Engineer: The target is a DNA-binding helix-turn-helix protein from Eubacteriales, with this sequence: MKTIDSKSMGERIRHRREELNISREQLAELLDVSPKFIADIECGIRGVSLKRLVLLSTNLLISTDYILFGDSPSSNHIFLELINTCPDTKKLQLINIIKQIIDSYNF

The starting binder is a nanobody, numbered sequentially along its chain: EVQLVESGGGVVQPGGSLRLSCAASGFTISNAVMYWYRQAAGIERELIARITNSGLIQYVDSVKGRFTISRDNSENTMYLQMNSLRAEDTGLYYCAAGEPPYGGGPGTFYWGQGTLVTVSS

Here is the predicted structure of the unmutated complex.
């Protein structure tokens, strides 16, 4: 069973951002958030909404699964299988529910 | 085998213009996000502009309105038009390319060698 480790997730985000030579201020602009918001995510003390998770993935060129779970291809299957069982007409509703759950977690 | 080669750098007076080119070989830029970075003496390399594979463009505030990034996928080349140059624009300019993360790992990121831009009177 996989769980989200907020510290490890934050470290992967920080390391990739530094690898691309992108400052916290620049990443904050790309995500439309404050630099403090980025610092809190990187330190593991702030959760990440689904929208912001996708923006991090897109802007840092790393998969959402890598952000959440690190370098483990097999870690992706359960999450993707659950989402793919959802009808296309209800996927937006599912995304909003997942977003609310993630926003409510203390990471 | 993948190479990004910058050209077009040089010495220019304040207020002048330069056009930088980044020619890619060993891959096709059409699916890549393309970037320009700048490195002034004693400072870490900083992102100044990027253009996504869909054409979405972003600049840092210090270059907005003066620099224009563009891409020509048919020539496999990216450009940076730099106008109204200032002394603080002096530095080594790098292009970079990032591929999407096709698998589960990080997407591959490629760096160019850099081209020098000097703005002095």
């Amino acid at each position: 069973m996989k769980t989200i480790d907020s510290k490890s997730m934050g470290e992967r985000i920080r390391h990739r951002r530094e690898e691309l030579n992108i400052s916290r201020e620049q990443l904050a602009e790309l995500l439309d958030v404050s630099p403090k918001f980025i610092a809190d995510i990187e330190c593991g003390i702030r959760g990440v909404s689904l929208k912001r998770l996708v923006l991090l993935s897109t802007n840092l060129l790393i998969s959402t699964d890598y952000i959440l779970f690190g370098d483990s291809p097999s870690s992706n299957h359960i999450f993707l299988e659950l989402i793919n069982t959802c009808p296309d007409t209800k996927k937006l509703q599912l995304i909003n529910i997942i977003k609310q759950i993630i926003d409510s977690y203390n990471f | 085998e993948v190479q990004l080669v910058e050209s077009g750098g040089g010495v220019v007076q304040p207020g002048g213009s330069l056009r930088l080119s980044c020619a890619a070989s060993g891959f096709t830029i059409s699916n890549a996000v393309m970037y320009w970075y700048r490195q002034a003496a004693g400072i870490e390399r900083e992102l100044i502009a990027r253009i996504t594979n869909s054409g979405l463009i972003q600049y840092v505030d210090s270059v907005k309105g003066r620099f224009t990034i563009s891409r020509d996928n048919s020539e496999n080349t990216m450009y940076l038009q730099m106008n109204s140059l200032r002394a603080e624009d002096t530095g080594l300019y790098y292009c970079a390319a990032g591929e999407p993360p096709y698998g589960g790992g990080p997407g591959t990121f490629y760096w160019g060698q850099g081209t020098l831009v000097t703005v002095s009177s």

Analyst: Every structure and every effect on binding discussed here comes from a computational prediction, not a measurement.

Engineer: What happens with Y to G at position 35, in the binder's CDR1?

Analyst: That replacement is predicted to be deleterious. Y35 only grazes the target's N59 and L61, yet with glycine the nanobody can no longer be placed reliably. The ring may fill space or support neighbouring binder residues more than its light contacts suggest. The starting design remains the template, meaning the best design so far, from which the next candidate is made.

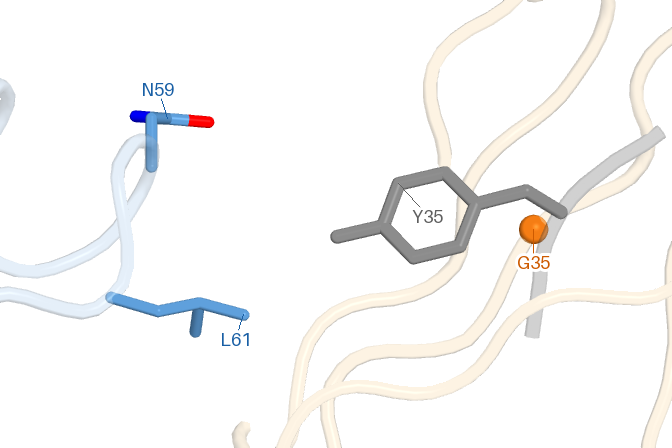
Y to G at position 35, with the old side chain in gray, the new residue in orange and the target's N59 and L61 in blue. Dashes in these pictures mark polar contacts in a single prediction; the discussion ignores those that don't recur across predictions.

Engineer: And Q to V at position 58, in CDR2?

Analyst: The predicted effect is deleterious. Q58 rests against the target's L30, while the valine candidate has no dependable binding geometry. A hydrophobic residue might seem a natural partner for leucine, but valine branches close to the backbone and lacks the polar amide, and either difference could matter. Q58 stays.

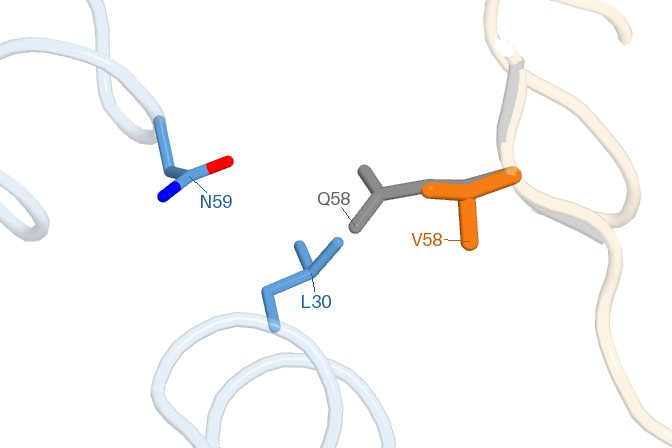
Q to V at position 58, laid onto the template's pose beside the target's L30 and N59.

Engineer: How about G to A at position 104, in CDR3?

Analyst: It is predicted to be neutral. Glycine brushes the target's S63 and Y66, and alanine only S63. The binder shifts, so that its G105 backbone gains hydrogen bonds with S63 while its P106 loses packing against the target's I62. Gain and loss may cancel, and the template keeps G104.

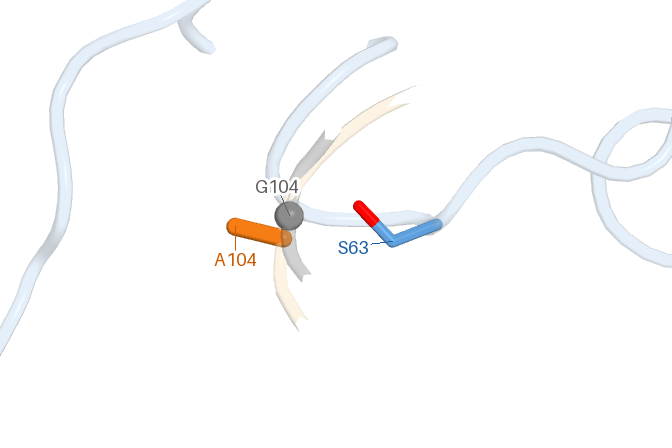
G to A at position 104 near the target's S63, with the old binder laid onto the new pose.

Engineer: What does R to N at position 50, in CDR2, do?

Analyst: This candidate is predicted to be strongly deleterious. R50 hydrogen-bonds to the target's N59, and with asparagine no convincing complex emerges. Asparagine can also donate hydrogen bonds, but it is much shorter and uncharged, so reach or charge may be what is missing.

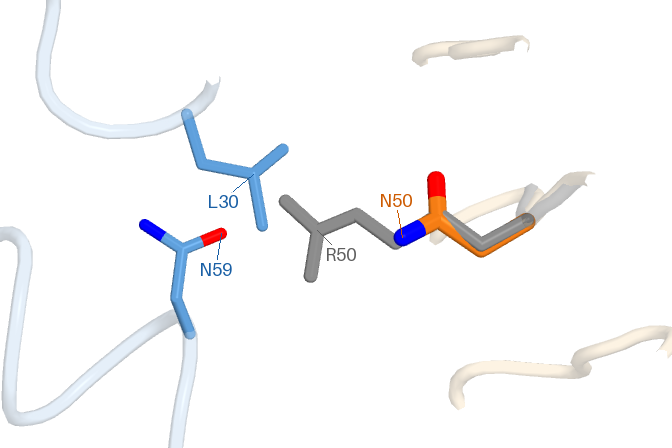
R to N at position 50, superimposed on the template's pose with the target's L30 and N59.

Engineer: What about P to F at position 101, in CDR3?

Analyst: Strongly deleterious, according to the prediction. P101 nestles against the target's L61, I62 and S63, a partly hydrophobic loop that suits a compact nonpolar ring. The phenylalanine candidate's placement is uncertain. Proline also restricts the backbone, so the replacement probably alters both the fit and the shape of CDR3.

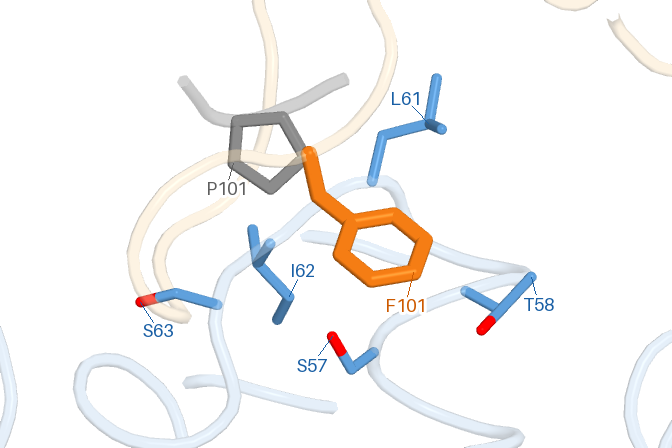
P to F at position 101, laid onto the template's pose among the target's S57, T58, L61, I62 and S63.

Engineer: Back in CDR1, how does Y to L at position 35 fare?

Analyst: Leucine is predicted to be deleterious. Tyrosine's faint contacts with the target's N59 and L61 give way to a poorly defined complex. Taken with the glycine result, this suggests that hydrophobic bulk alone cannot stand in for a flat aromatic ring.

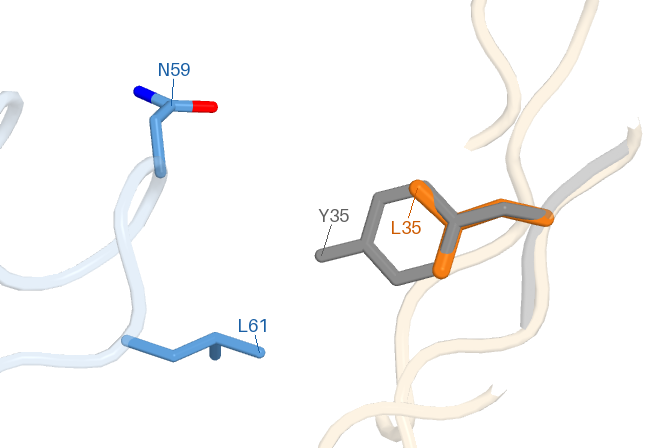
Y to L at position 35, overlaid on the template's pose near the target's N59 and L61.

Engineer: And R to Q at position 50?

Analyst: The prediction is strongly deleterious. Glutamine is longer than asparagine, but it too leaves the binder without a trustworthy position, so nothing can be said to replace arginine's bond to the target's N59. A neutral amide apparently isn't enough, and R50 stays.

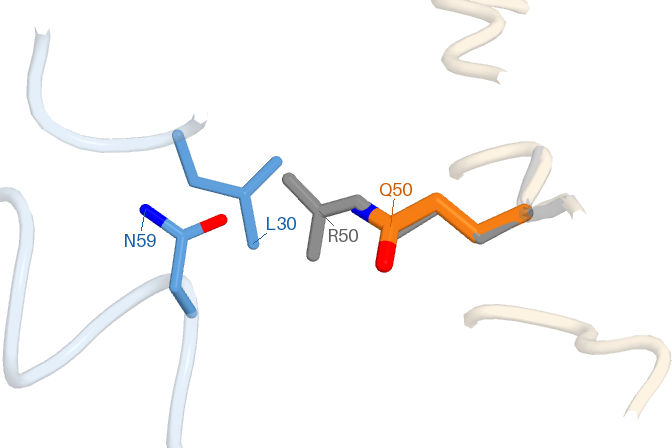
R to Q at position 50, laid onto the template's pose beside the target's L30 and N59.

Engineer: What comes of G to S at position 107, in CDR3?

Analyst: A deleterious effect is predicted. The G107 backbone hydrogen-bonds to the target's R16 and to the backbone of its L61. With serine, the docking becomes unclear. Backbone pairing requires a close approach, so even a small side chain may crowd the site or disfavor a conformation that glycine adopts easily.

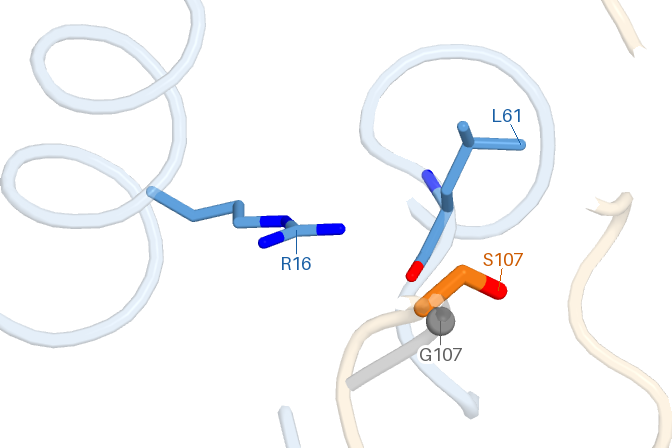
G to S at position 107, superimposed on the template's pose with the target's R16 and L61.

Engineer: Next door, what about P to G at position 106?

Analyst: That is predicted to be strongly deleterious. P106 lies against the target's I62 and Y66, whereas the glycine candidate finds no settled arrangement. Glycine removes the nonpolar ring and loosens an already glycine-rich loop, and both could contribute.

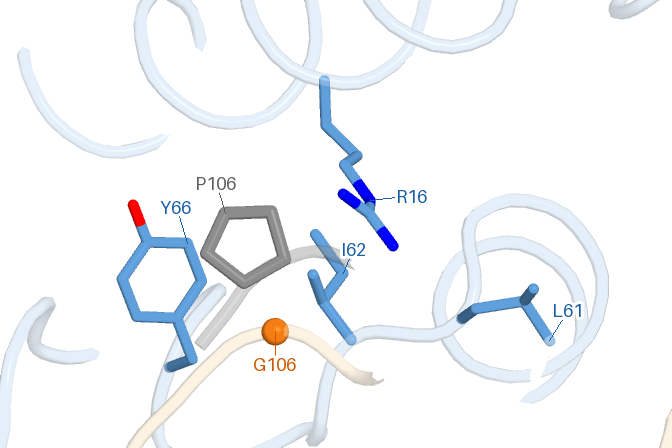
P to G at position 106, with the target's R16, L61, I62 and Y66.

Engineer: How does G to L at position 107 compare with the template?

Analyst: It comes out as strongly deleterious in the prediction. The complex is too uncertain to show whether glycine's bonds to the target's R16 and L61 survive. Leucine costs more than serine, which fits the idea that there is little room here.

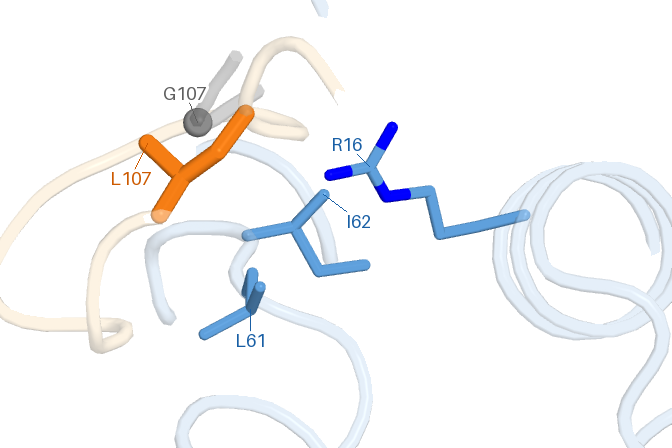
G to L at position 107, laid onto the template's pose near the target's R16, L61 and I62.

Engineer: And G to N at position 103, also in CDR3?

Analyst: Asparagine there is predicted to be strongly deleterious. G103 merely skims the target's S63, yet the candidate cannot be positioned with confidence. That slight contact doesn't explain the loss, though the loop may need glycine to turn. The template is still the starting design.

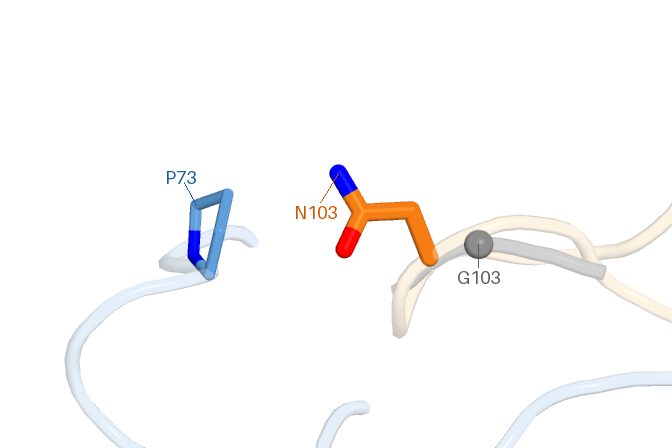
G to N at position 103, overlaid on the template's pose with the target's P73.

Engineer: What happens with P to Y at position 100, in the same loop?

Analyst: This replacement is predicted to be beneficial. P100 has no consistent contact with the target, while Y100 hydrogen-bonds to the target's S57 and packs against S57 and T58. Tyrosine suits these small polar helix residues by offering a broad ring along with hydrogen-bonding ability.

The binder also shifts. Its K64 gains a salt bridge with the target's E29, its G105 backbone gains hydrogen bonds with the target's S63, and its P106 loses packing against the target's I62. The same G105 and P106 changes accompany the neutral alanine at position 104, so the benefit more likely comes from tyrosine's own contacts, perhaps with the salt bridge. This candidate becomes the template.

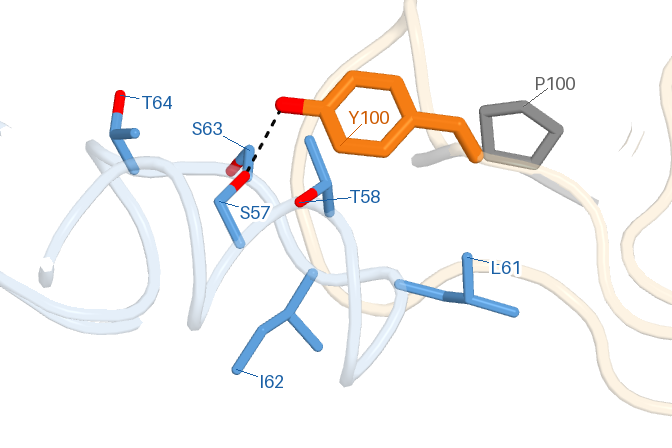
P to Y at position 100 near the target's S57, T58 and L61 to T64, with the old binder laid onto the new pose.

Engineer: With Y100 in place, what does P to A at position 101 do?

Analyst: The predicted result is strongly deleterious. In this template P101 sits against the target's L61 and I62, and alanine leaves the binding mode unresolved. Since both a smaller and a larger side chain fare badly, proline's particular shape and backbone constraint probably matter more than size.

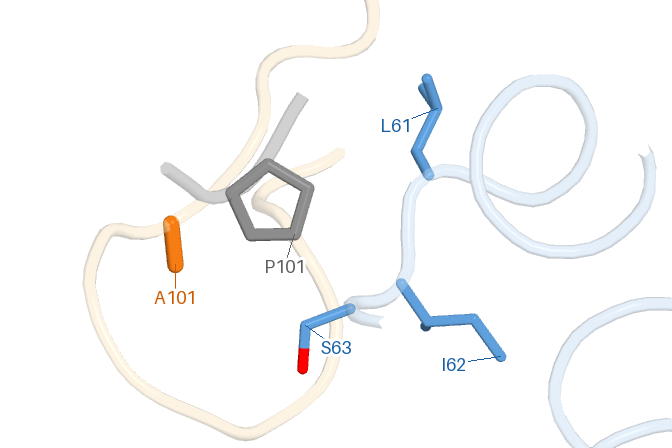
P to A at position 101, laid onto the template's pose beside the target's L61, I62 and S63.

Engineer: How about Q to N at position 58?

Analyst: It is predicted to be beneficial. In the current template, Q58 packs against the target's L30 and hydrogen-bonds to its E29. N58 keeps the packing and drops that bond, so the contacts don't account for the gain. Given the earlier valine result, a short amide may simply fit best. The template now carries N58 and Y100.

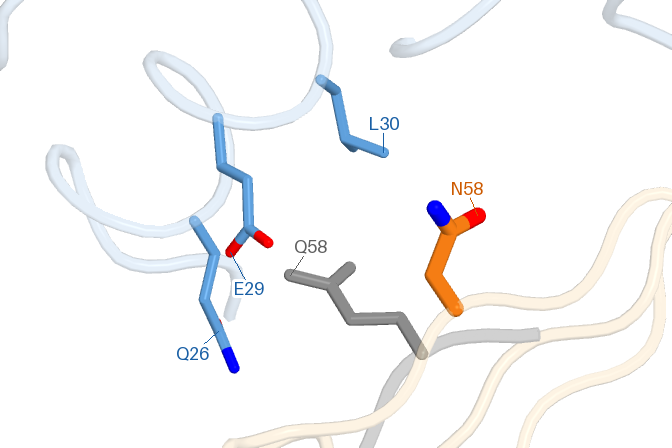
Q to N at position 58, with the target's Q26, E29 and L30.

Engineer: And S to R at position 54, in CDR2?

Analyst: Neutral is the prediction here. Neither serine nor arginine holds a lasting contact with the target, so the added charge seems to find no partner. The binder's Y100 picks up packing against the target's L61 without an evident benefit. S54 stays.

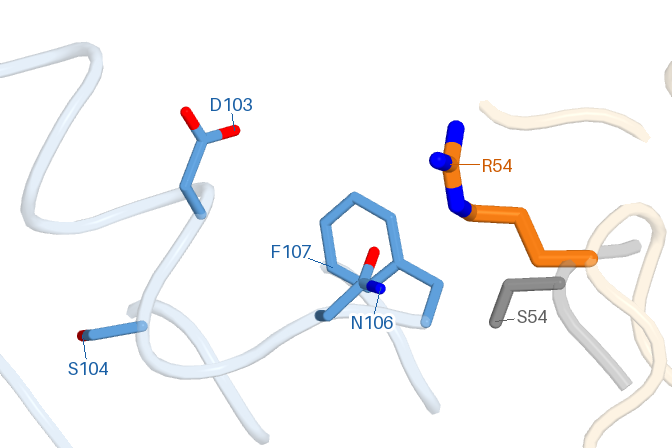
S to R at position 54, with the target's D103, S104, N106 and F107.

Engineer: What about E to F at position 99, in CDR3?

Analyst: That too is predicted to be neutral. The binder's position shifts, but phenylalanine, like glutamate, only grazes the target's L61. Such different side chains faring alike suggests that this position contributes little directly. The template keeps E99.

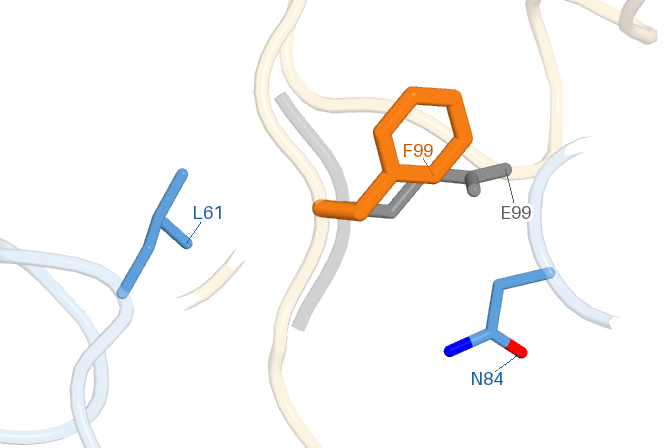
E to F at position 99 with the target's L61 and N84, the old binder laid onto the new pose.

Engineer: How does Y to F at position 35 fare?

Analyst: Its predicted effect is neutral. Tyrosine lightly touches the target's N59 and L61, and phenylalanine packs more fully against L61. Since glycine and leucine are both predicted to be deleterious, the aromatic ring appears to matter while the hydroxyl is dispensable. Y35 is retained.

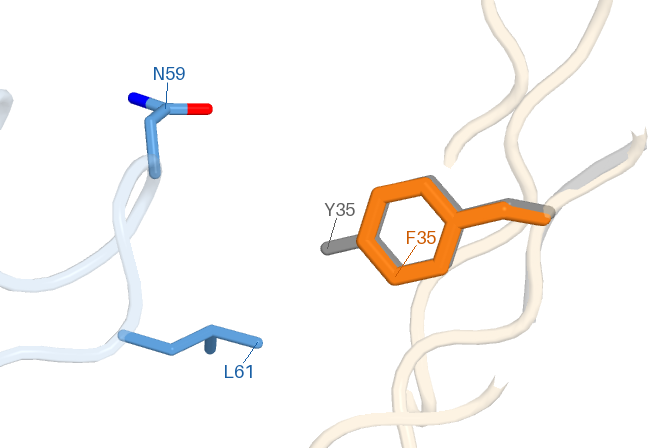
Y to F at position 35, beside the target's N59 and L61.

Engineer: And G to R at position 107?

Analyst: Arginine is predicted to be strongly deleterious. Where glycine bonds through its backbone to the target's R16 and L61, this candidate has no reliable placement. Repulsion from R16 could contribute, but uncharged serine and leucine also lose ground, so the shared problem is probably having a side chain at all.

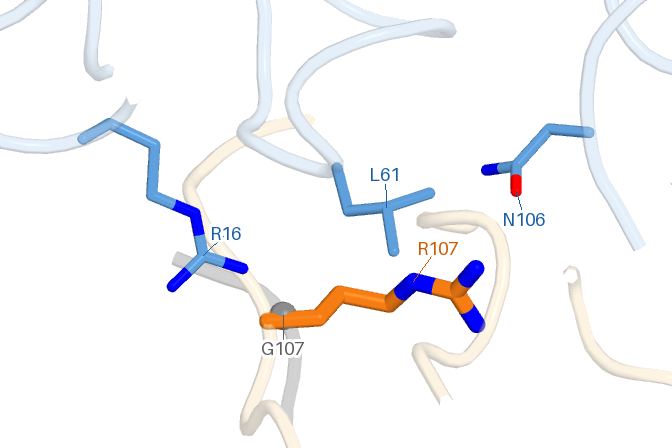
G to R at position 107, laid onto the template's pose with the target's R16, L61 and N106.

Engineer: Which design is best overall?

Analyst: The one with P to Y at position 100 and Q to N at position 58. It is predicted to bind far better than the starting design, although confidence in its modelled interface is only moderate. Its sequence is: EVQLVESGGGVVQPGGSLRLSCAASGFTISNAVMYWYRQAAGIERELIARITNSGLINYVDSVKGRFTISRDNSENTMYLQMNSLRAEDTGLYYCAAGEYPYGGGPGTFYWGQGTLVTVSS

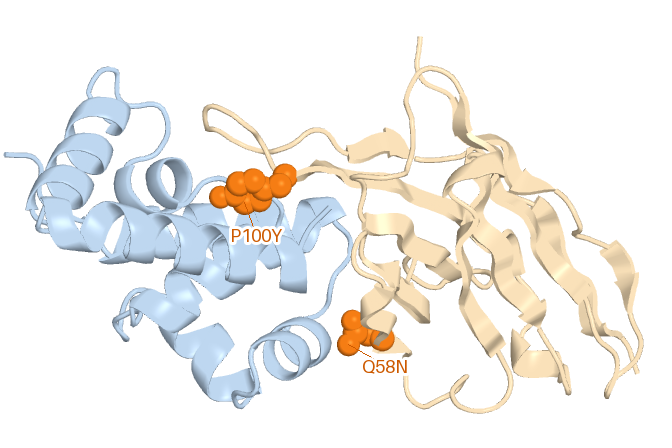
The whole final complex, with the target in pale blue, the binder in pale orange and the side chains that differ from the start as orange spheres.

Engineer: So what does this target want from a binder?

Analyst: The predictions favor a CDR3 shaped to follow the target from S57 to Y66. Tyrosine at binder position 100 engages the target's S57 and T58, proline at 101 covers its L61 and I62, and proline at 106 meets its Y66. The binder's backbone supplies hydrogen bonds, from G105 to the target's S63 and from G107 to its R16 and L61.

Outside that loop, they favor an aromatic ring at position 35, arginine at 50 reaching the target's N59 and L30, and asparagine at 58 against that same L30. The binder's Y37, R45, L47, F109 and W111 together contact the target's L20, N21, I22 and Q26, but no candidate varies them, so their preferences remain unknown.

The predictions argue against adding side chains at binder positions 103 and 107, replacing the prolines at 101 and 106, trading R50 for an amide, removing the ring at 35 or putting valine at 58. Positions 54, 99 and 104 tolerate the replacements tried without gaining from them. Overall, they favor keeping the glycines and prolines that appear to fit CDR3 to the target, while adding contact from position 100.